# Nanobody variants against fumarase D

The target is fumarase D from Enterobacterales, possibly a single domain of it. The binder, a nanobody, meets a largely helical site that mixes hydrophobic and polar side chains.

Target sequence: MKYSDTFMRQHEEMCQVVGNIVFALAEAGHDSHRENIVAVLRNELAEPGKWEPDQVLYLQLAIDLLNARQG

Starting nanobody: QVQLQESGGGLVQAGGSLRLSCAASGQTSGIRVMGWFRQAPGKEREFVALISISEGSTYYADSVQGRFTISRDNAETTVYLQMNSLKPEDTAVYYCAAVVLYDSPGFEYELYWGQGTQVTVSS

Backbone model:
Amino acid sequence: MKYSDTFMRQHEEMCQVVGNIVFALAEAGHDSHRENIVAVLRNELAEPGKWEPDQVLYLQLAIDLLNARQG
Amino acid sequence: QVQLQESGGGLVQAGGSLRLSCAASGQTSGIRVMGWFRQAPGKEREFVALISISEGSTYYADSVQGRFTISRDNAETTVYLQMNSLKPEDTAVYYCAAVVLYDSPGFEYELYWGQGTQVTVSS
């Protein structure tokens, strides 16, 4: 059974990861262009064992959403 | 709702190969990411491989890199895990997972798991 509270928690976690990346890029003096955010997300995916199973899938979802459309 | 059905598990000798399949059914148009995970007895479930449905990008756990290949059917939401050079350490229940994005301004998405298929590699 799917619950709205579960969806909201997963959405918030994904937003927090992306938000933290934006802050990290700013601290390092980099722009938060979607290409830079995607590059950081790909590096996070490449780190073995860092993320829980569901987090790995949501990191890839974030990449897909950032790359999906210009419309 | 999305249902995931794994198949292709079984008993195989070390060095052998197996091909797992995961067929998705139901409201599959929103599937964005699919992947394989595994859980050995007494261990936590671990990531094995994933594929982005839209990008086609693939990622693998270090322990299976070069031996396992994730792929998908061109016209369907079926993914495969080709497992070559199998080792006893690959023995586990293998789970398919999918992340589905529902058409909504709020980015509604949900994670679905299959029931698992047993892979046993004997020496």

All structures and effects on binding are computed estimates, not measurements. Numbering is sequential along each chain, not by an antibody scheme. Every mutation is in the nanobody, and each variant is compared with the template, the best design so far.

## Phenylalanine in place of Tyr109

The predicted call for phenylalanine at this CDR3 position: better. Both rings lie against target Phe7, His11, Met14, Tyr58 and Leu61, so this largely nonpolar pocket probably has little use for the hydroxyl. Phe109 enters the template.

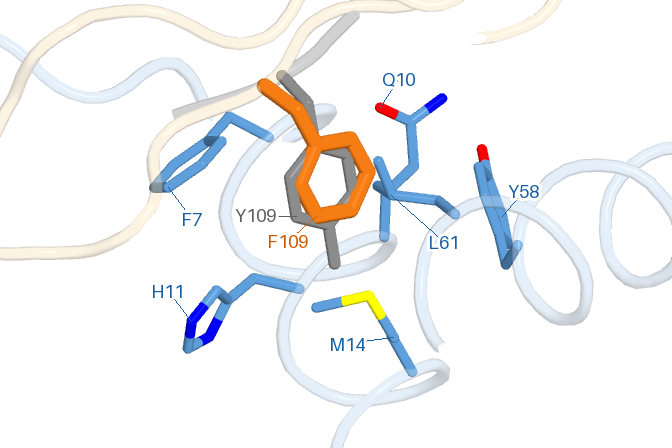
Phenylalanine (orange) in place of Tyr109 (gray), with target Phe7, His11, Met14, Tyr58 and Leu61 (blue). Throughout, dashed lines are the polar contacts of just the one model drawn; the discussion ignores those that don't recur across predictions.

## Tyrosine in place of Ser52

Should tyrosine replace Ser52 in CDR2, predicted recognition will deteriorate sharply. The serine touches target Gln60 and hydrogen-bonds to target Asp64. The variant has no reliable binding position, perhaps because the ring cannot fit there.

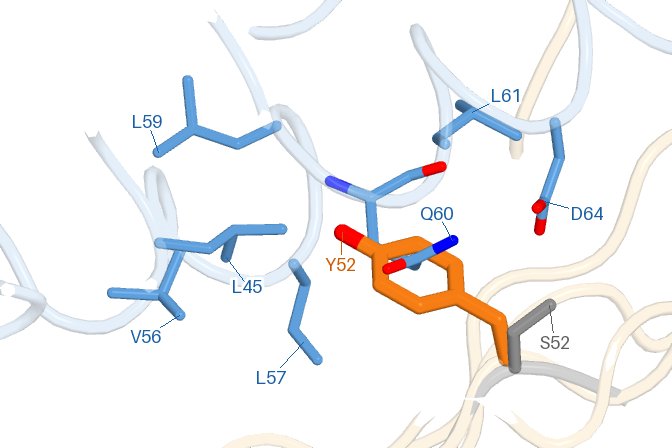
Tyrosine in place of Ser52, overlaid on the template's pose, near target Gln60 and Asp64.

## Isoleucine in place of Val33 and Leu111

The short version for these two isoleucines: better predicted binding. In CDR1, Ile33 keeps valine's contacts with target Gln60 and Leu61. In CDR3, Ile111 settles against target Asp54 and Leu57, which leucine only grazes. Closer packing may help, but neither mutation is tested alone. Both are carried forward.

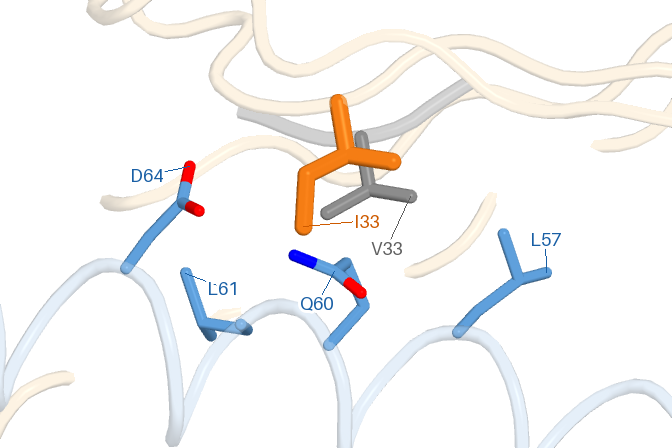
Isoleucine in place of Val33, near target Leu57, Gln60, Leu61 and Asp64.

## Valine in place of Phe109

For valine at 109, the predicted call is much worse. The template's ring spans the pocket, including target Gln10, whereas the variant cannot be placed with confidence. Valine presumably leaves much of that space empty.

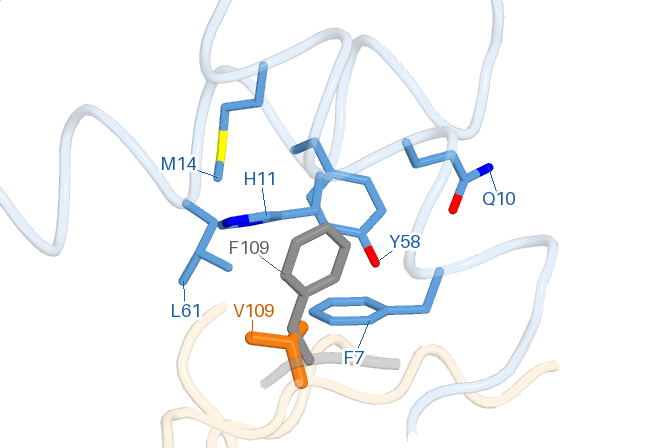
Valine in place of Phe109, with target Phe7, Met14, Tyr58 and Leu61.

## Leucine in place of Phe109

With leucine here, recognition is expected to deteriorate severely. Again no dependable complex emerges. Hydrophobicity alone seems insufficient, and target Phe7 and Tyr58 may favor a broad, flat neighbor.

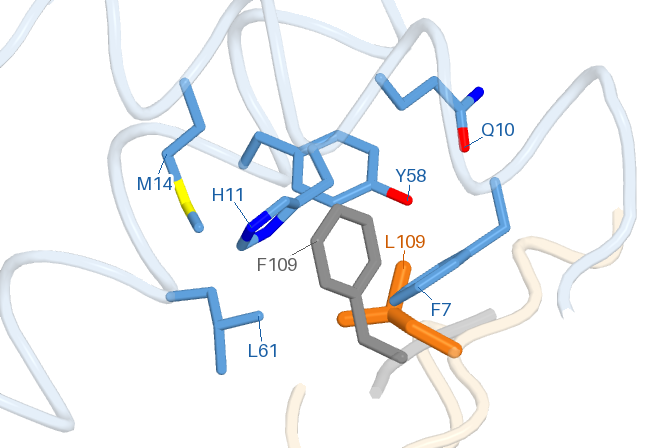
Leucine in place of Phe109, with target Phe7, Met14, Tyr58 and Leu61.

## Threonine in place of Ile33, isoleucine in place of Leu101

In short, this variant is predicted to bind far worse. Ile33 rests against target Gln60 and Leu61, while CDR3 Leu101 only skims target Leu61 and Leu65. The variant's placement is uncertain. Polarity at 33 is a plausible cause, but the effects cannot be separated.

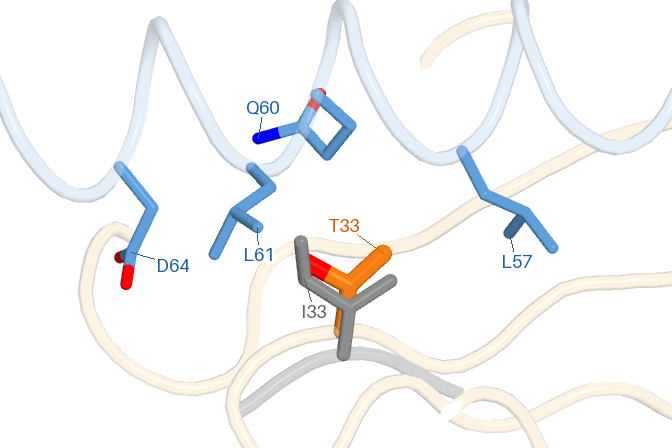
Threonine in place of Ile33, near target Gln60 and Leu61.

## Glutamine in place of Ile33

The computed call for glutamine alone: far worse. No trustworthy arrangement remains. Since valine and isoleucine both fit, the surface around target Leu61 appears to prefer a compact hydrocarbon to a long, polar side chain.

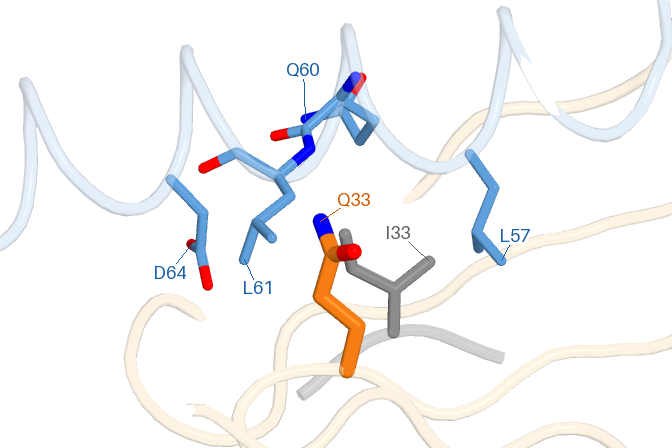
Glutamine in place of Ile33, near target Gln60 and Leu61.

## Methionine in place of Glu108, asparagine in place of Ile111

Should both CDR3 mutations be made, modelled recognition will deteriorate. Met108 still touches target Tyr3 but loses glutamate's hydrogen bond to it and the contact with target Phe7. Asn111 stays against target Leu57 and hydrogen-bonds to target Asp54. The new bond apparently fails to compensate, though either mutation could be responsible.

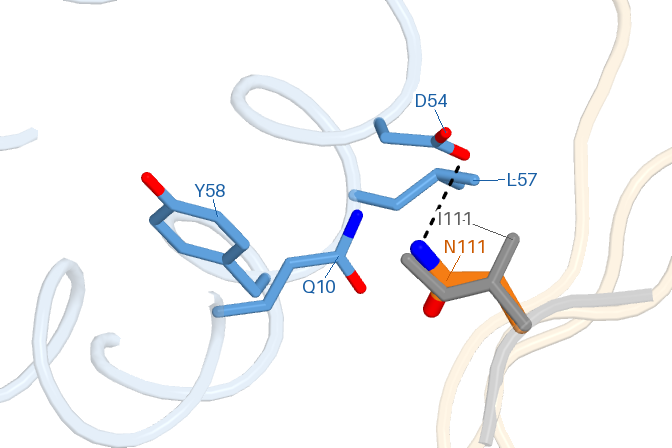
Asparagine in place of Ile111, near target Asp54 and Leu57.

## Phenylalanine in place of Leu101, leucine in place of Phe109

The short version for this exchange: binding is predicted to be much weaker. The ring leaves the pocket position for one that scarcely meets the target, and the complex becomes unreliable. Leu109 alone does the same, so Phe101 cannot be judged beyond offering no rescue.

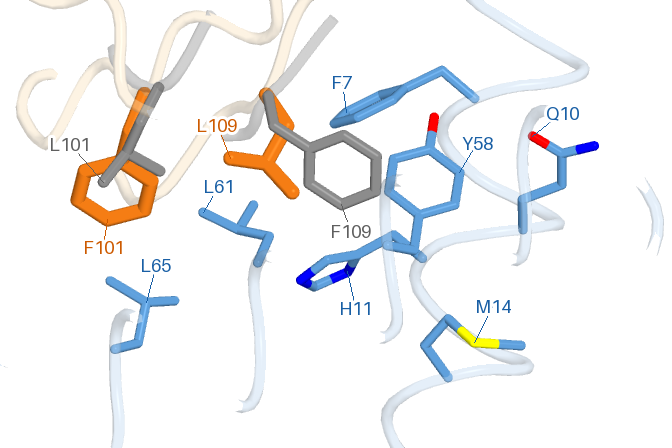
Phenylalanine in place of Leu101 and leucine in place of Phe109, with target Phe7, Tyr58, Leu61 and Leu65.

## Serine in place of Leu50

Serine at this CDR2 position earns a predicted call of better. Leucine merely leans on target Gln60, whereas serine hydrogen-bonds to it. A small hydroxyl group probably suits the exposed amide better than a hydrocarbon does. Ser50 joins the template.

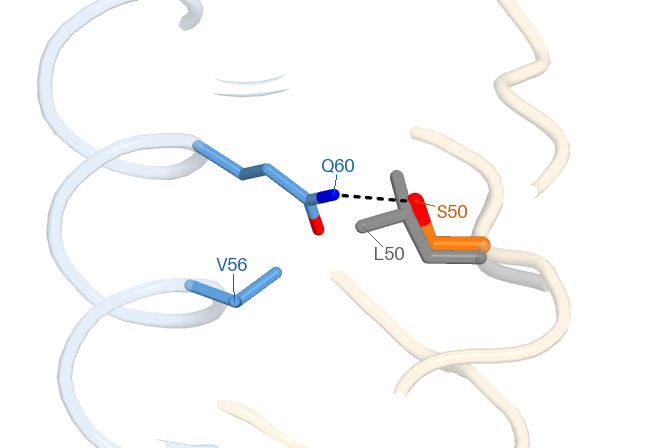
Serine in place of Leu50, near target Val56 and Gln60.

## Tyrosine in place of Glu55, threonine in place of Phe109

If both are introduced, recognition is predicted to decline. In CDR2, Tyr55 removes a negative charge near target Asp64 and lies against that residue, while nanobody Ser54 loses its hydrogen bond to it. Within the pocket, Thr109 reaches only target Leu61. The vacancy may explain the decline, although the mutations are not separated. The contacts do not explain why this variant is less damaging than valine or leucine at 109.

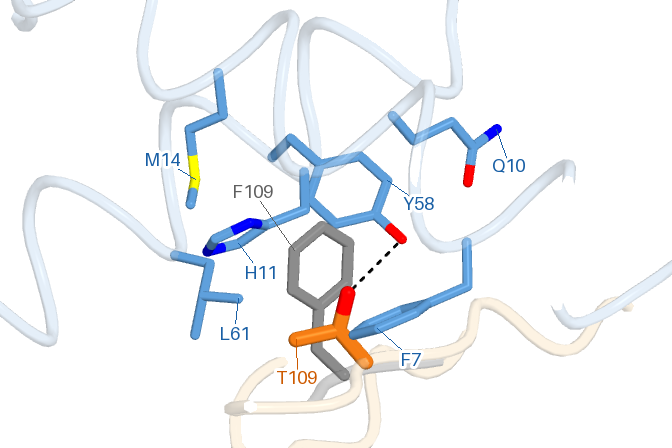
Threonine in place of Phe109, with target Phe7, Met14, Tyr58 and Leu61.

## Leucine in place of Gly106

In brief, leucine at this CDR3 position is predicted to improve binding. Glycine, lacking a side chain, hardly reaches the target. Leucine covers target Tyr3, Phe7 and Met8, and its backbone hydrogen-bonds to target His11. Burying this hydrophobic patch plausibly supplies the gain. Leu106 is retained.

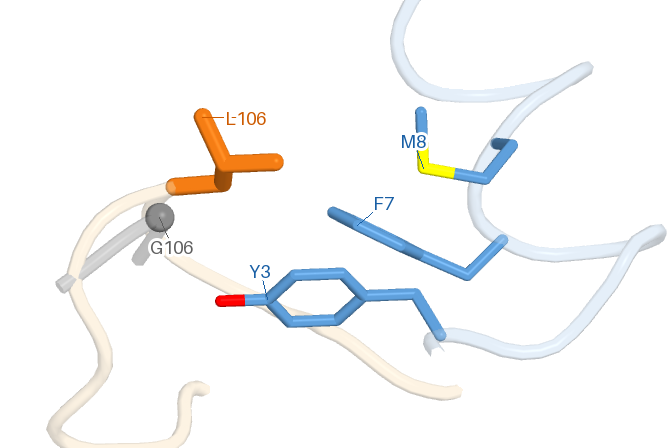
Leucine in place of Gly106, with target Tyr3, Phe7 and Met8.

## Histidine in place of Phe107, tryptophan in place of Phe109

The predicted call for these CDR3 mutations: essentially no difference. Position 107 stays peripheral. Trp109 keeps phenylalanine's contacts, also touches target His11 and hydrogen-bonds to target Gln10, while Leu106 loses its backbone bond to target His11. The pocket seems to accommodate a larger ring. The template stays unchanged.

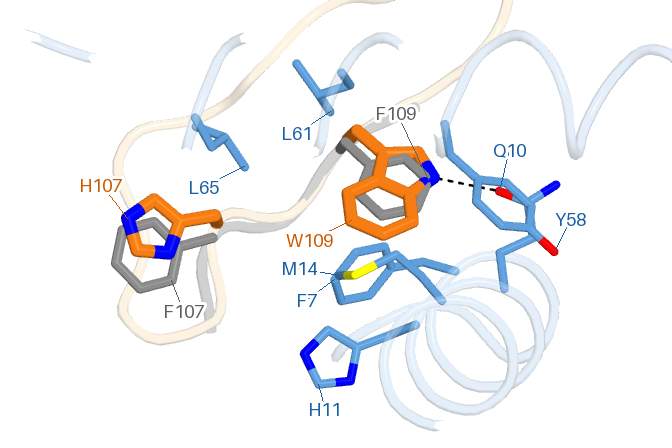
Histidine in place of Phe107 and tryptophan in place of Phe109, with target Phe7, Gln10, His11 and Leu65.

## Tyrosine in place of Ile111

Should tyrosine occupy 111, computed recognition will fall steeply. Isoleucine fits against target Asp54 and Leu57, but the variant finds no convincing position. A space that accepts leucine, isoleucine and asparagine may be too tight for the ring.

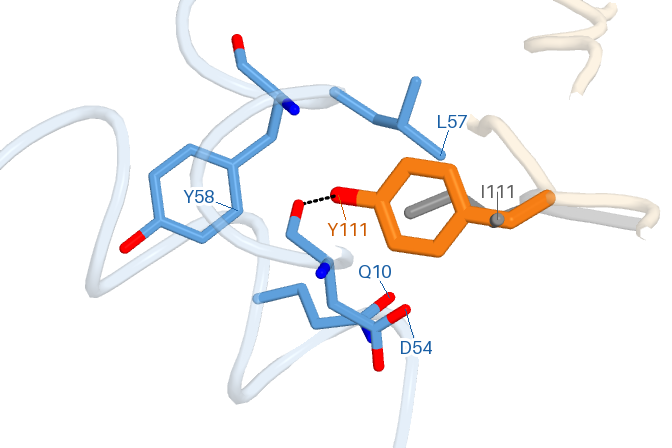
Tyrosine in place of Ile111, near target Asp54, Leu57 and Tyr58.

## Glutamine in place of Glu55

The short version for glutamine: little or no expected change in binding. It removes the like-charge pairing with target Asp64, hydrogen-bonds to that residue's side chain and backbone, and touches target Asn67. These favorable-looking contacts leave the neutral result unexplained. The template keeps Glu55.

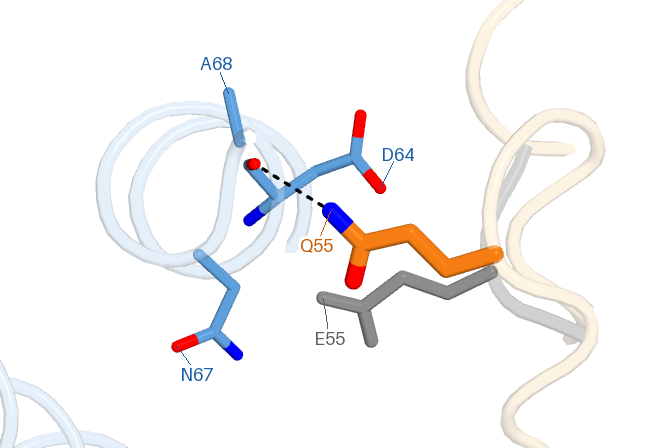
Glutamine in place of Glu55, near target Asp64, Asn67 and Ala68.

## Threonine in place of Ser104, arginine in place of Phe107

For this CDR3 pair, the predicted call is better. Thr104 lies against target Met1 and Tyr3, where serine only brushes the tyrosine. Arg107 remains marginal, and the Leu106 backbone bond moves from target His11 to target Tyr3. Closer coverage of the target's N-terminus may help, but neither mutation is isolated. Both are kept.

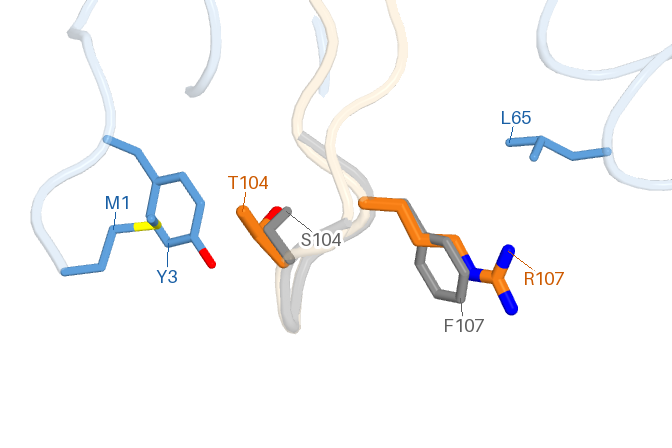
Threonine in place of Ser104 and arginine in place of Phe107, with target Met1, Tyr3 and Leu65.

## The resulting design

The best design carries Ile33, Ser50, Thr104, Leu106, Arg107, Phe109 and Ile111. Its interface is confidently modelled, and it is predicted to bind far better than the starting nanobody.

Final sequence: QVQLQESGGGLVQAGGSLRLSCAASGQTSGIRIMGWFRQAPGKEREFVASISISEGSTYYADSVQGRFTISRDNAETTVYLQMNSLKPEDTAVYYCAAVVLYDTPLREFEIYWGQGTQVTVSS

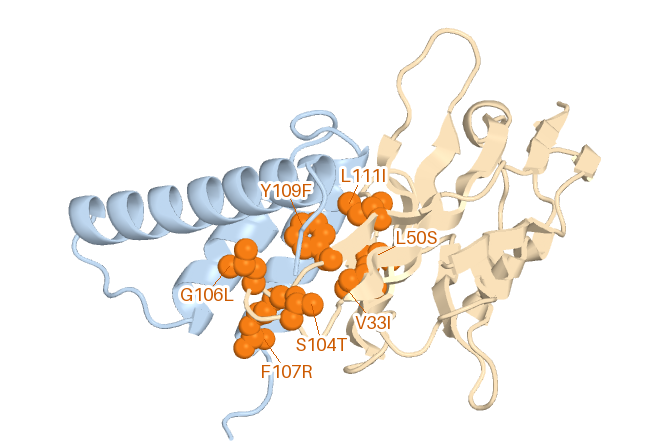
The final complex, with the target pale blue, the nanobody pale orange and the mutated side chains as orange spheres.

## What the target wants from a binder

The predictions favor an aromatic anchor at nanobody position 109, between target Phe7, Met14, Tyr58 and Leu61. Phenylalanine outperforms tyrosine, and tryptophan appears tolerated. Leucine at 106 extends the hydrophobic contact to target Tyr3 and Met8, with threonine at 104 alongside.

Compact, branched hydrocarbons suit position 33, near target Gln60, and position 111, against target Leu57. Framework Phe37 and Trp113 also cover target Pro53 and Leu57. Serines at 50 and 52 supply hydrogen bonds to target Gln60 and Asp64, and Arg32 forms a salt bridge with the latter.

The predictions disfavor nonaromatic residues at 109, tyrosine at 52 or 111, and glutamine at 33. Added hydrogen bonds do not guarantee a predicted gain, as glutamine at 55 shows.